Mutating a nanobody against the flagellar assembly factor FliW

The target is FliW from Actinomycetes: MSLAPAHVHPVAPLPGLPEHLEFSLDGLDDDGILFALRSLADPAVRLFVVRPEAFFDGYAPGADADTREALALGEGDDPLLFVVVNPGAKGTPTTANLLAPVMVNPSTGAAAQVVLDGWPLRAPLG

The starting nanobody, numbered sequentially along its chain: QVQLVESGGGLVQPGRSLRLSCAASGYRFLYLRMAWYRQAPGKQRELVASIFGDEDIDYADSVKGRFTISRDNGKNTVYLQMNSLKPEDTAVYYCNVIGSDYWGQGTQVTVSS

Predicted starting complex, target first:
């Protein structure tokens, strides 16, 4: 897997987090699959994200032209994909949001959450 | 094939400590919410503690301040450190992936004077 940048900056605010424009992307495992996405403005604001290719065969959404432009992706460059994890609770399994991946330019850390079609909002991990 | 193996139980006096271990094969622990449950004779299985990653932790009220759940990043293992044990902690302890219907044999903890 390609190395993730240490910091990301959404080109537009992430849904539900309008005041948070800069995040650290902190690795939580040795394989570069699980991360905490923490607001630099308020570290209590934190999402878990994973690299979905580690879990979901056939999940490889590409960035459309508008997204590539917004992320300043060069021709032939691919974004890194992350999906937000709901860790689960009593009786509720850990799931990933395949409907709206976070796409990241690995060279710059520019990021966008892109809403897709036909993918589940809560896909079980494991 | 998924297997969960609990160990570390035993007979101890009140006020003593035990450390339980849960080893898994067949899936990657670090990406799932792992839990310890316990079941005393004649009672329903109850959640004791859960962990996702290394910082998203929850405890039952009856064990807060006495028990600590943790995991080893380099191993596929989850732990339950049980301090200040009381007779009411007597139970078979199970680890489980939250939402899974697979259960191991568990490990017996008996706290008796």
């Amino acid at each position: 897997m390609s190395l993730a940048p240490a910091h990301v900056h959404p080109v537009a605010p992430l849904p539900g987090l309008p005041e948070h424009l800069e995040f650290s992307l902190d690795g939580l495992d040795d394989d570069g699959i699980l991360f905490a996405l923490r607001s630099l403005a308020d570290p209590a604001v934190r999402l878990f994200v994973v690299r979905p290719e580690a879990f979901f065969d056939g999940y490889a959404p590409g960035a459309d032209a508008d997204t590539r432009e917004a992320l300043a992706l060069g021709e032939g460059d691919d974004p890194l994909l992350f999906v937000v994890v709901n860790p689960g609770a009593k009786g509720t399994p850990t799931t990933a949001n395949l409907l709206a991946p976070v796409m990241v330019n690995p060279s710059t850390g520019a990021a966008a959450q892109v809403v897709l079609d036909g993918w589940p909002l809560r896909a079980p991990l494991g | 094939q998924v297997q969960l193996v609990e160990s570390g139980g035993g007979l101890v006096q009140p006020g003593r400590s035990l450390r339980l271990s849960c080893a898994a094969s067949g899936y990657r622990f670090l990406y799932l919410r792992m839990a310890w449950y316990r079941q005393a004779p004649g009672k329903q299985r109850e959640l004791v503690a859960s962990i996702f990653g290394d910082e998203d932790i929850d405890y039952a009220d009856s064990v807060k301040g006495r028990f600590t759940i943790s995991r080893d990043n380099g191993k596929n293992t989850v732990y339950l450190q049980m301090n200040s044990l009381k007779p009411e902690d007597t139970a078979v302890y199970y680890c489980n992936v939250i939402g899974s219907d697979y259960w191991g044999q568990g490990t017996q903890v008996t706290v008796s004077s």

All structures and binding outcomes here are computed predictions, not measurements.

Round 1 tries L32I+D56S, which underperforms the starting design in silico. Originally, L32 in CDR1 rests against target L125, while D56 in CDR2 forms a salt bridge with target R46 and lies against F48. The mutant has no reliable pose. Serine cannot supply the charge, and isoleucine branches closer to the backbone, so either could be responsible. The starting design remains the reference, the design to beat.

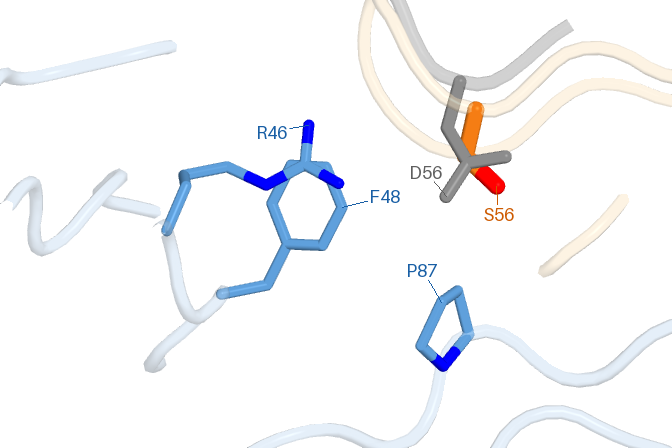
D56S beside target R46, F48 and P87, with the old side chain gray, the new one orange and target residues blue. Each close-up shows one of several predicted models, with close polar atoms joined by dashes; the description keeps to bonds found in a majority of the models.

Round 2 makes E55D alone, and it outperforms the reference in silico. Both acids at this CDR2 position pair with target R38 and R46, but aspartate is one carbon shorter. Elsewhere, binder L32 gains target G126, binder R33 hydrogen-bonds to the backbone of target P87, and binder D54 meets target L28. The shorter link may let the surfaces settle closer. E55D is carried forward.

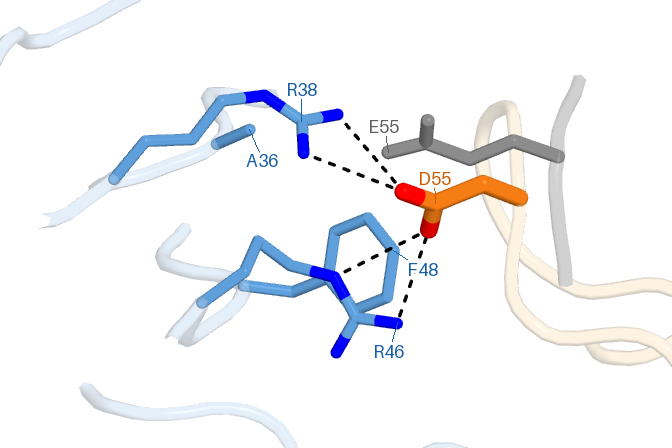
E55D with target A36, R38, R46 and F48.

In round 3, F29A+G53A outperforms in silico and becomes the reference. Position 29 in CDR1 has no lasting target contact as either residue. In CDR2, G53 only grazes target L28 and F48, whereas alanine's methyl sits against F48. Binder D54 loses its contact with target L28 and a salt bridge to R38. The added nonpolar contact is a plausible benefit, though the two mutations cannot be separated here.

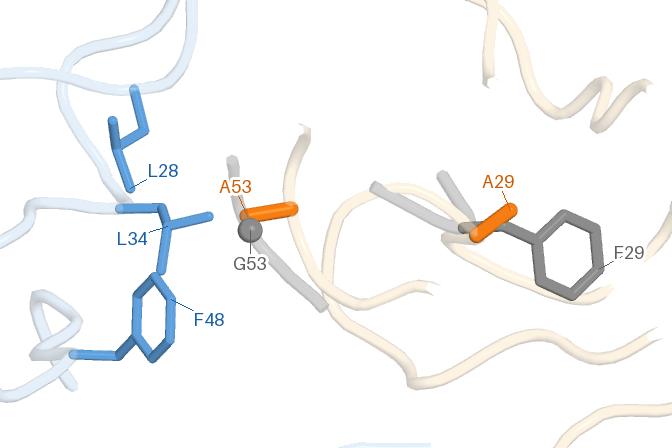
G53A and F29A, with target L28, L34 and F48.

Round 4, Y31M+D56Y, underperforms by a wide margin in silico. Y31 in CDR1 hydrogen-bonds to target D29 and nestles against D29, I33, L34 and F55, so it serves both a polar and a greasy surface. The mutant adopts a different pose, where M31 holds no steady contact and Y56 merely brushes target R46, without the salt bridge. Either loss could explain the drop, and neither mutation is kept.

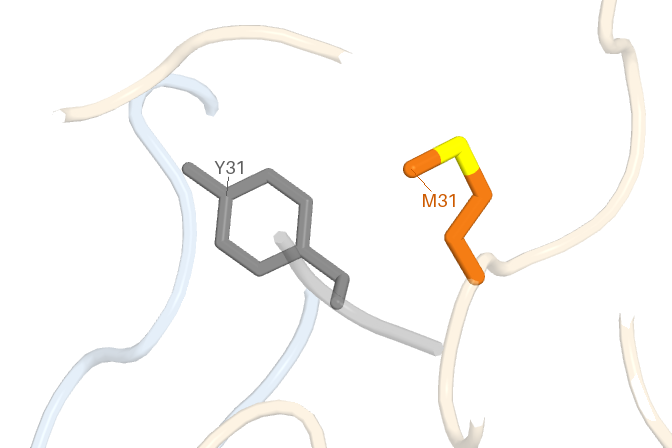
Y31M, with the old binder laid onto the new pose and no target residue near enough to draw.

With L32E+G99T, round 5 comes out about level in silico. E32 trades leucine's contacts with target L125 and G126 for hydrogen bonds to the side chain and backbone of T94. In CDR3, T99 lies against target T92 and P93, where glycine hardly reached P93. Meanwhile, binder R33 loses its backbone hydrogen bond to target T94. Gains and losses seem to cancel, and the reference stands.

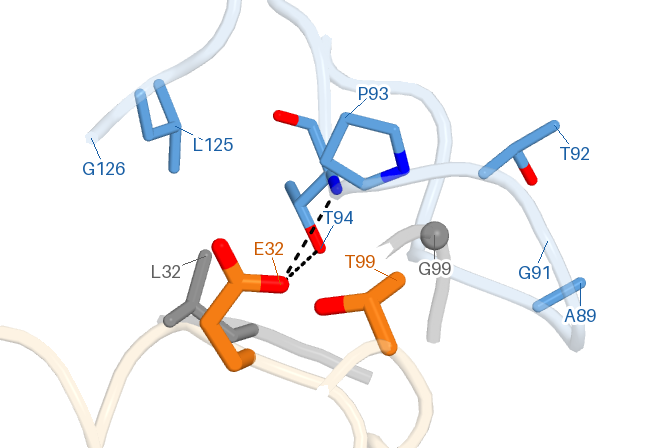
L32E and G99T near target T92, P93, T94, L125 and G126.

Round 6 brings L32K+R33H, which badly underperforms in silico, leaving no dependable pose. In the reference, R33 in CDR1 lies along target P87 and G88 and hydrogen-bonds to the G88 backbone, while its own backbone bonds to target T94. Histidine probably lacks the reach for this loop, but lysine also puts a charge where leucine met target L125, so the blame is unresolved.

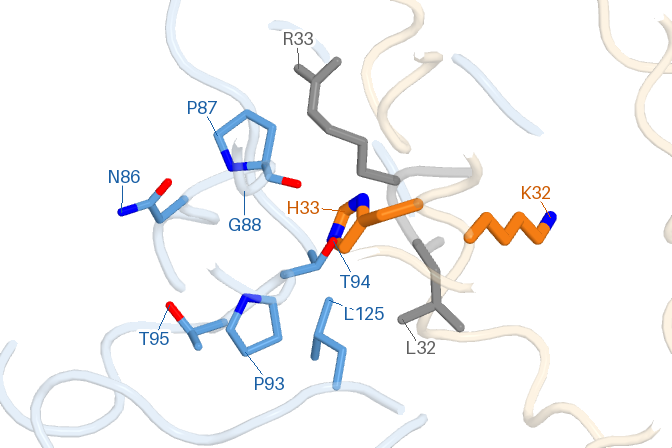
R33H and L32K laid onto the earlier pose, near target P87, G88, T94 and L125.

Y31I+L32T, in round 7, also underperforms heavily in silico. No pose can be trusted, so there are no new contacts to inspect. Isoleucine lacks the hydroxyl tyrosine can offer target D29, and threonine presents less nonpolar surface to target L125. Either change might unsettle CDR1.

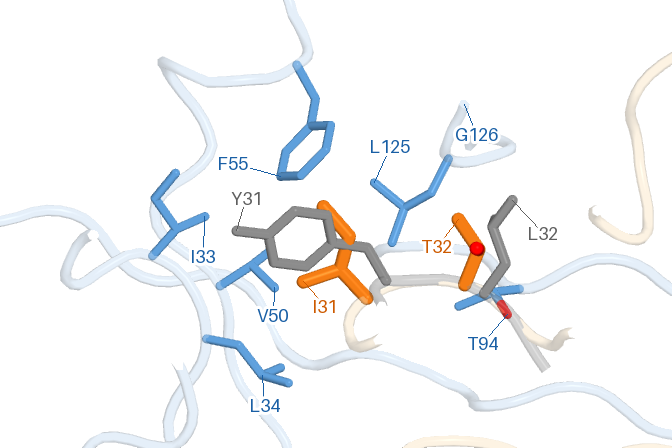
Y31I and L32T with target I33, L34, F55, L125 and G126.

Round 8 pairs R33L+A53Y and strongly underperforms in silico, again without a credible pose. Leucine's side chain cannot hydrogen-bond to the backbone of target G88, and tyrosine may be too large for the spot where a methyl meets target F48. The reference is unchanged.

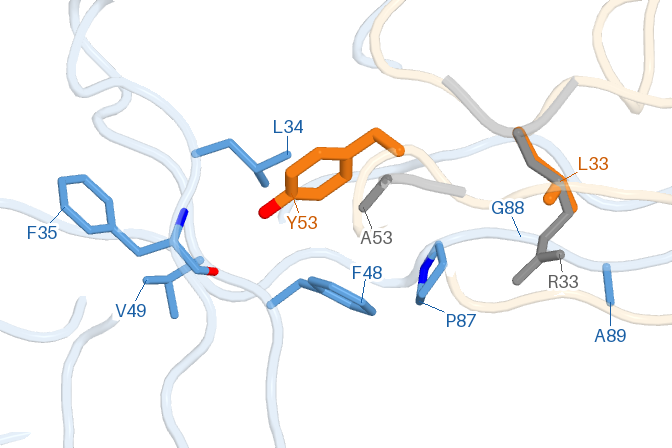
R33L and A53Y laid onto the earlier pose, near target F48, P87 and G88.

In round 9, Y31H+R33K underperforms in silico. The pose changes, H31 keeps none of tyrosine's steady contacts, and K33 touches only target P87, with the hydrogen bonds to G88 and T94 gone. Keeping a ring at 31 and a positive charge at 33 is apparently not enough, at least in combination.

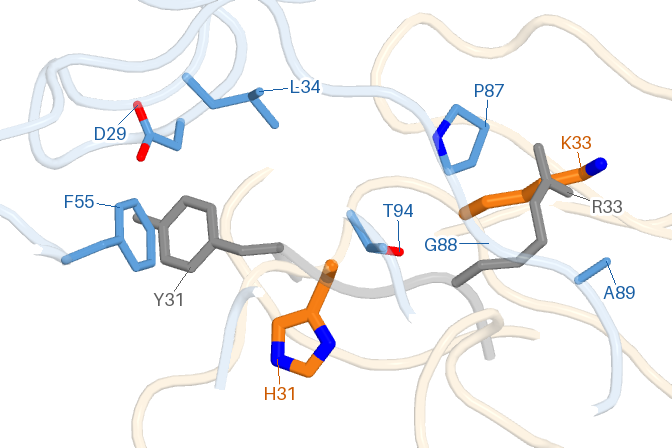
Y31H and R33K with target D29, L34, F55, P87 and G88.

Round 10 introduces L30R+I98E, which outperforms in silico. In CDR1, L30 simply leaned on target D29, while R30 forms a salt bridge with D31, a natural match for this acidic loop. In CDR3, E98 keeps isoleucine's contacts with target A89 and K90, gives up T92, and hydrogen-bonds to the G91 backbone. Binder Y27 and R28 also gain hydrogen bonds to the backbones of target A54 and F55, respectively, and binder D56 reaches target P87. The credit cannot be divided, and both mutations enter the reference.

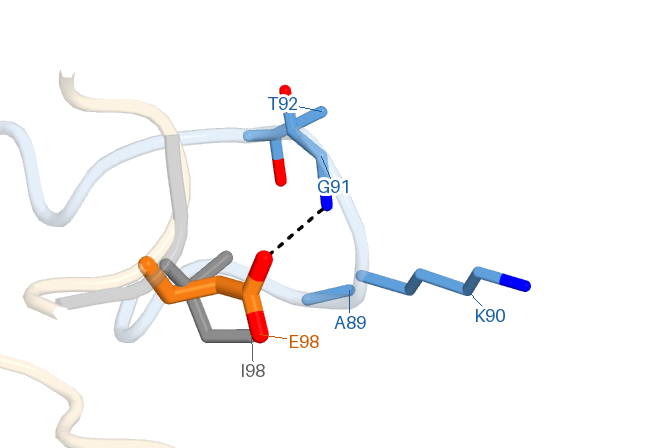
I98E beside target A89, K90, G91 and T92.

For round 11 the change is Y31R+G99Q, and it underperforms sharply in silico. The contacts look attractive: R31 forms salt bridges with target D29 and D31 and still lies against I33, L34 and F55. Q99 only skims target G91, and binder E98 gains contacts with target P93 and T94. However, binder L32 lets go of target L125, and binder R33 loses target A89 and its bond to the P87 backbone. Those losses may contribute, and the pair is dropped.

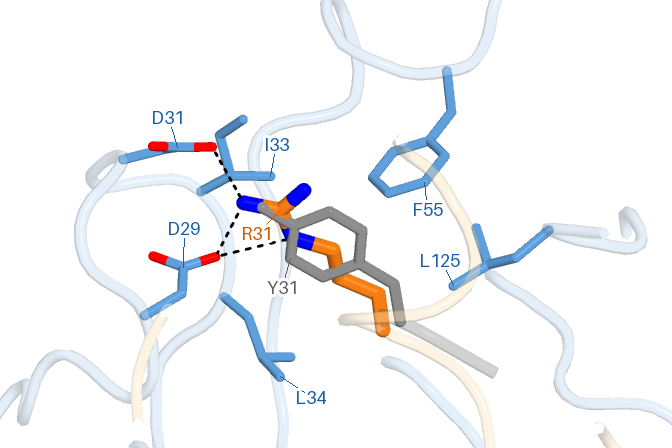
Y31R among target D29, D31, I33, L34 and F55.

Round 12 is the reversion D55E, which underperforms in silico. Glutamate retains the salt bridges to target R38 and R46 and even touches F48. Yet binder A53 loses target F48, binder D56 loses target P87, and binder Y27 loses its bond to target A54. As in round 2, the shorter acid seems to allow a better fit for other residues, so D55 stays.

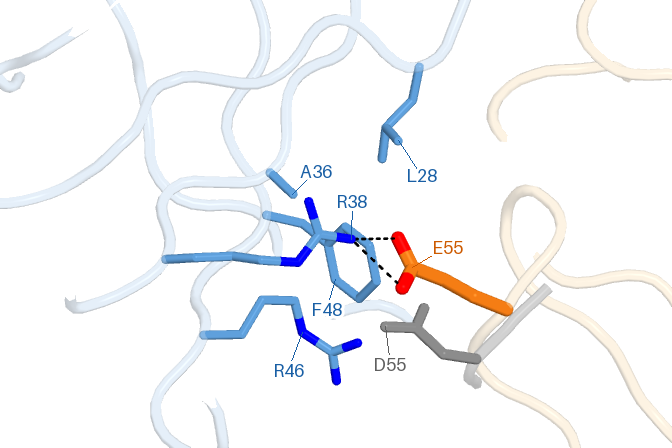
D55E with target R38, R46 and F48.

R33V+E98W follows in round 13 and greatly underperforms in silico, with no convincing pose. Both mutations remove side chains suited to the exposed backbone of one target loop: R33 bonds to target P87 and G88, and E98 to target G91. Small, nonpolar valine and bulky tryptophan are unlikely to reproduce those bonds, though their separate costs are unknown.

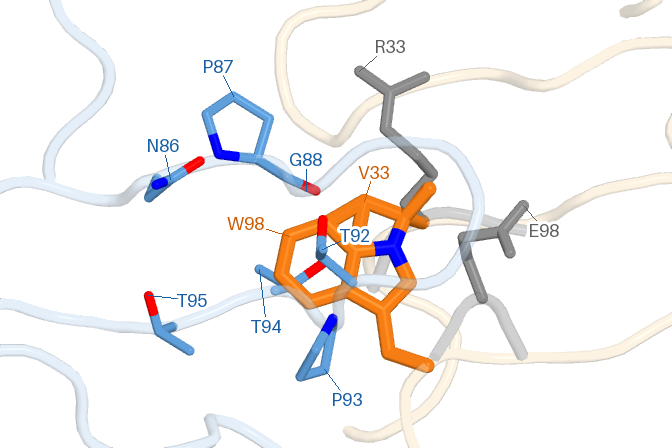
E98W and R33V laid onto the earlier pose, near target P87, G88, P93 and T94.

Round 14 tests R33F by itself, and it underperforms severely in silico. The ring makes only glancing contact with target P87 and G88, and arginine's hydrogen bonds disappear. The pose shifts, moving binder L32 onto target L34, F48 and V85, while binder Y27 and R28 lose their bonds to the target backbone. With no second mutation involved, this suggests that R33 helps position all of CDR1.

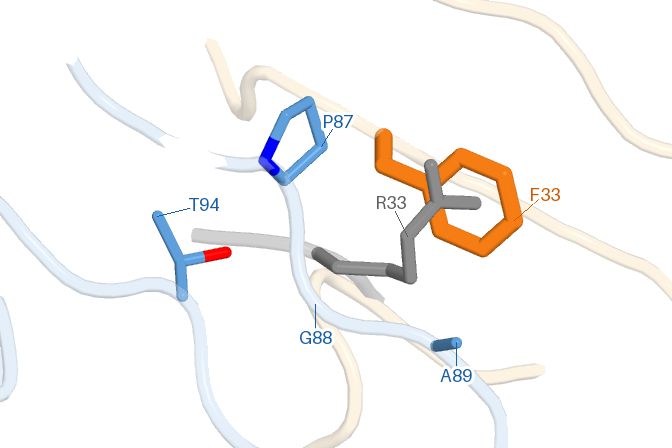
R33F beside target P87, G88, A89 and T94.

In round 15, R30N underperforms by a long way in silico. Neutral, shorter asparagine cannot make the salt bridge to target D31, and no reliable pose emerges. Leucine supported a pose here earlier without any charge, so the lost bridge may not be the whole explanation. Asparagine may offer neither arginine's reach nor leucine's nonpolar surface.

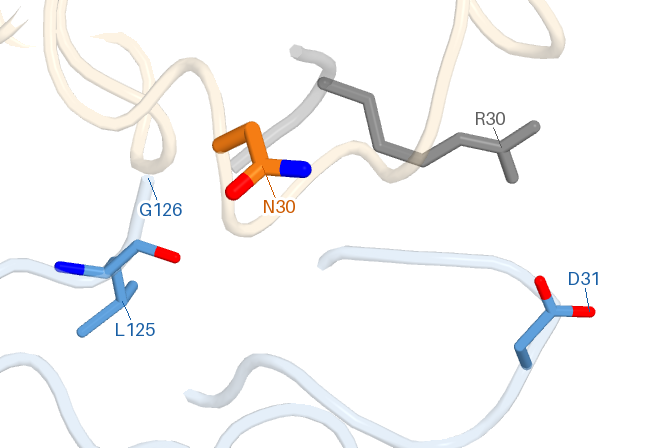
R30N laid onto the earlier pose, with target D31, L125 and G126.

Round 16 takes Y31R alone, which substantially underperforms in silico, so the drop in round 11 does not require G99Q. R31 again pairs with target D29 and D31 and touches I33, L34 and F55. Binder Y27 exchanges its bond to target A54 for contact with I33. These contacts do not explain so large a loss. Tyrosine's rigid ring may simply fit the nonpolar patch better.

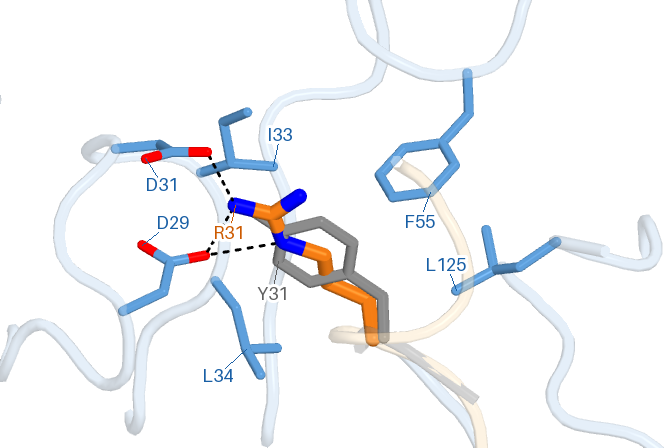
Y31R with target D29, D31, I33, L34 and F55.

Round 17, L32V+R33I, underperforms drastically in silico and yields no trustworthy pose. Valine shortens the side chain facing target L125 and G126, and isoleucine removes the hydrogen-bond donors facing target P87 and G88. The result fits the other replacements of R33, although valine may add to it.

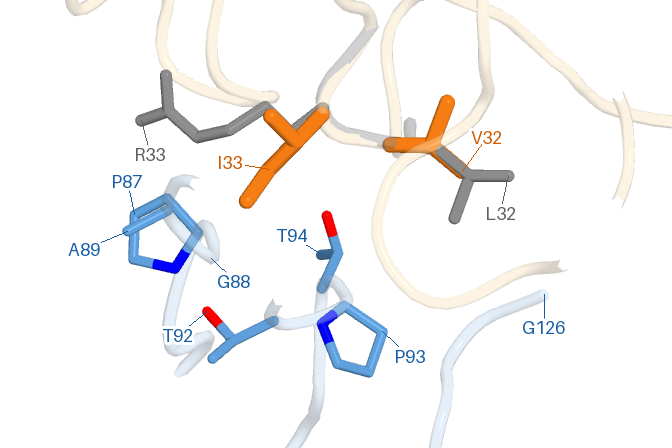
R33I and L32V laid onto the earlier pose, near target P87, G88, T94 and G126.

In round 18, A53G+I57P falls far short, underperforming in silico. G53 loses the contact with target F48, and position 57 has no steady target contact before or after. Binder D55 loses its salt bridge to target R46, and binder D56 loses target P87. A flexible glycine, a constraining proline, or both may distort CDR2.

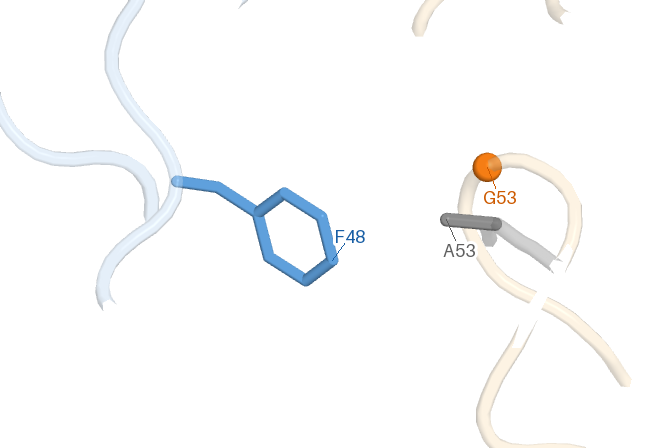
A53G beside target F48.

The best design is therefore the reference from round 10, carrying F29A+L30R+G53A+E55D+I98E. It far outperforms the start in silico, with a confidently predicted interface.

Its sequence is: QVQLVESGGGLVQPGRSLRLSCAASGYRARYLRMAWYRQAPGKQRELVASIFADDDIDYADSVKGRFTISRDNGKNTVYLQMNSLKPEDTAVYYCNVEGSDYWGQGTQVTVSS

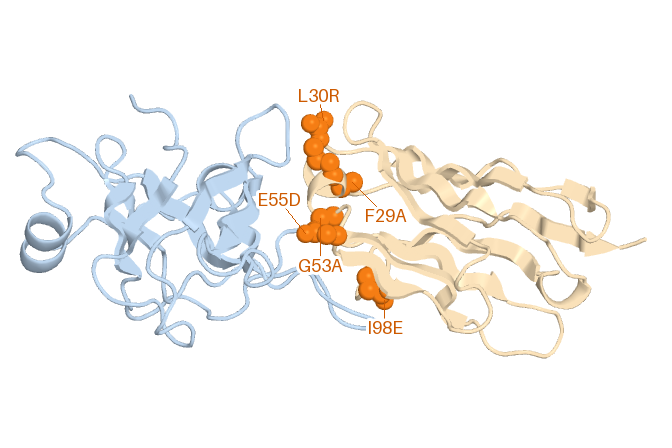
The whole final complex, with the target pale blue, the binder pale orange and side chains that differ from the start as orange spheres.

For this target, the predictions favor a CDR1 with tyrosine at 31, spanning target D29 and the I33, L34 and F55 patch, and arginine at 33, bonding to the P87 and G88 backbone. Every variant replacing either underperforms in silico. They also favor arginine at 30 opposite target D31. Leucine at 32 suits target L125 and G126, though glutamate is tolerated there alongside G99T.

In CDR2, the favored arrangement is a small alanine at 53 against target F48, with aspartate at 55 facing R38 and R46 and another at 56 facing R46. Binder F52, never varied, covers target L34, F48, V85, P87 and T94. In CDR3, glutamate at 98 fits the target's A89 to G91 loop, although it was only introduced together with R30.

The predictions argue against nonpolar residues at 33, asparagine at 30, the longer acid at 55, and glycine at 53 combined with proline at 57. They also argue against exchanging Y31 for arginine, even though that adds salt bridges.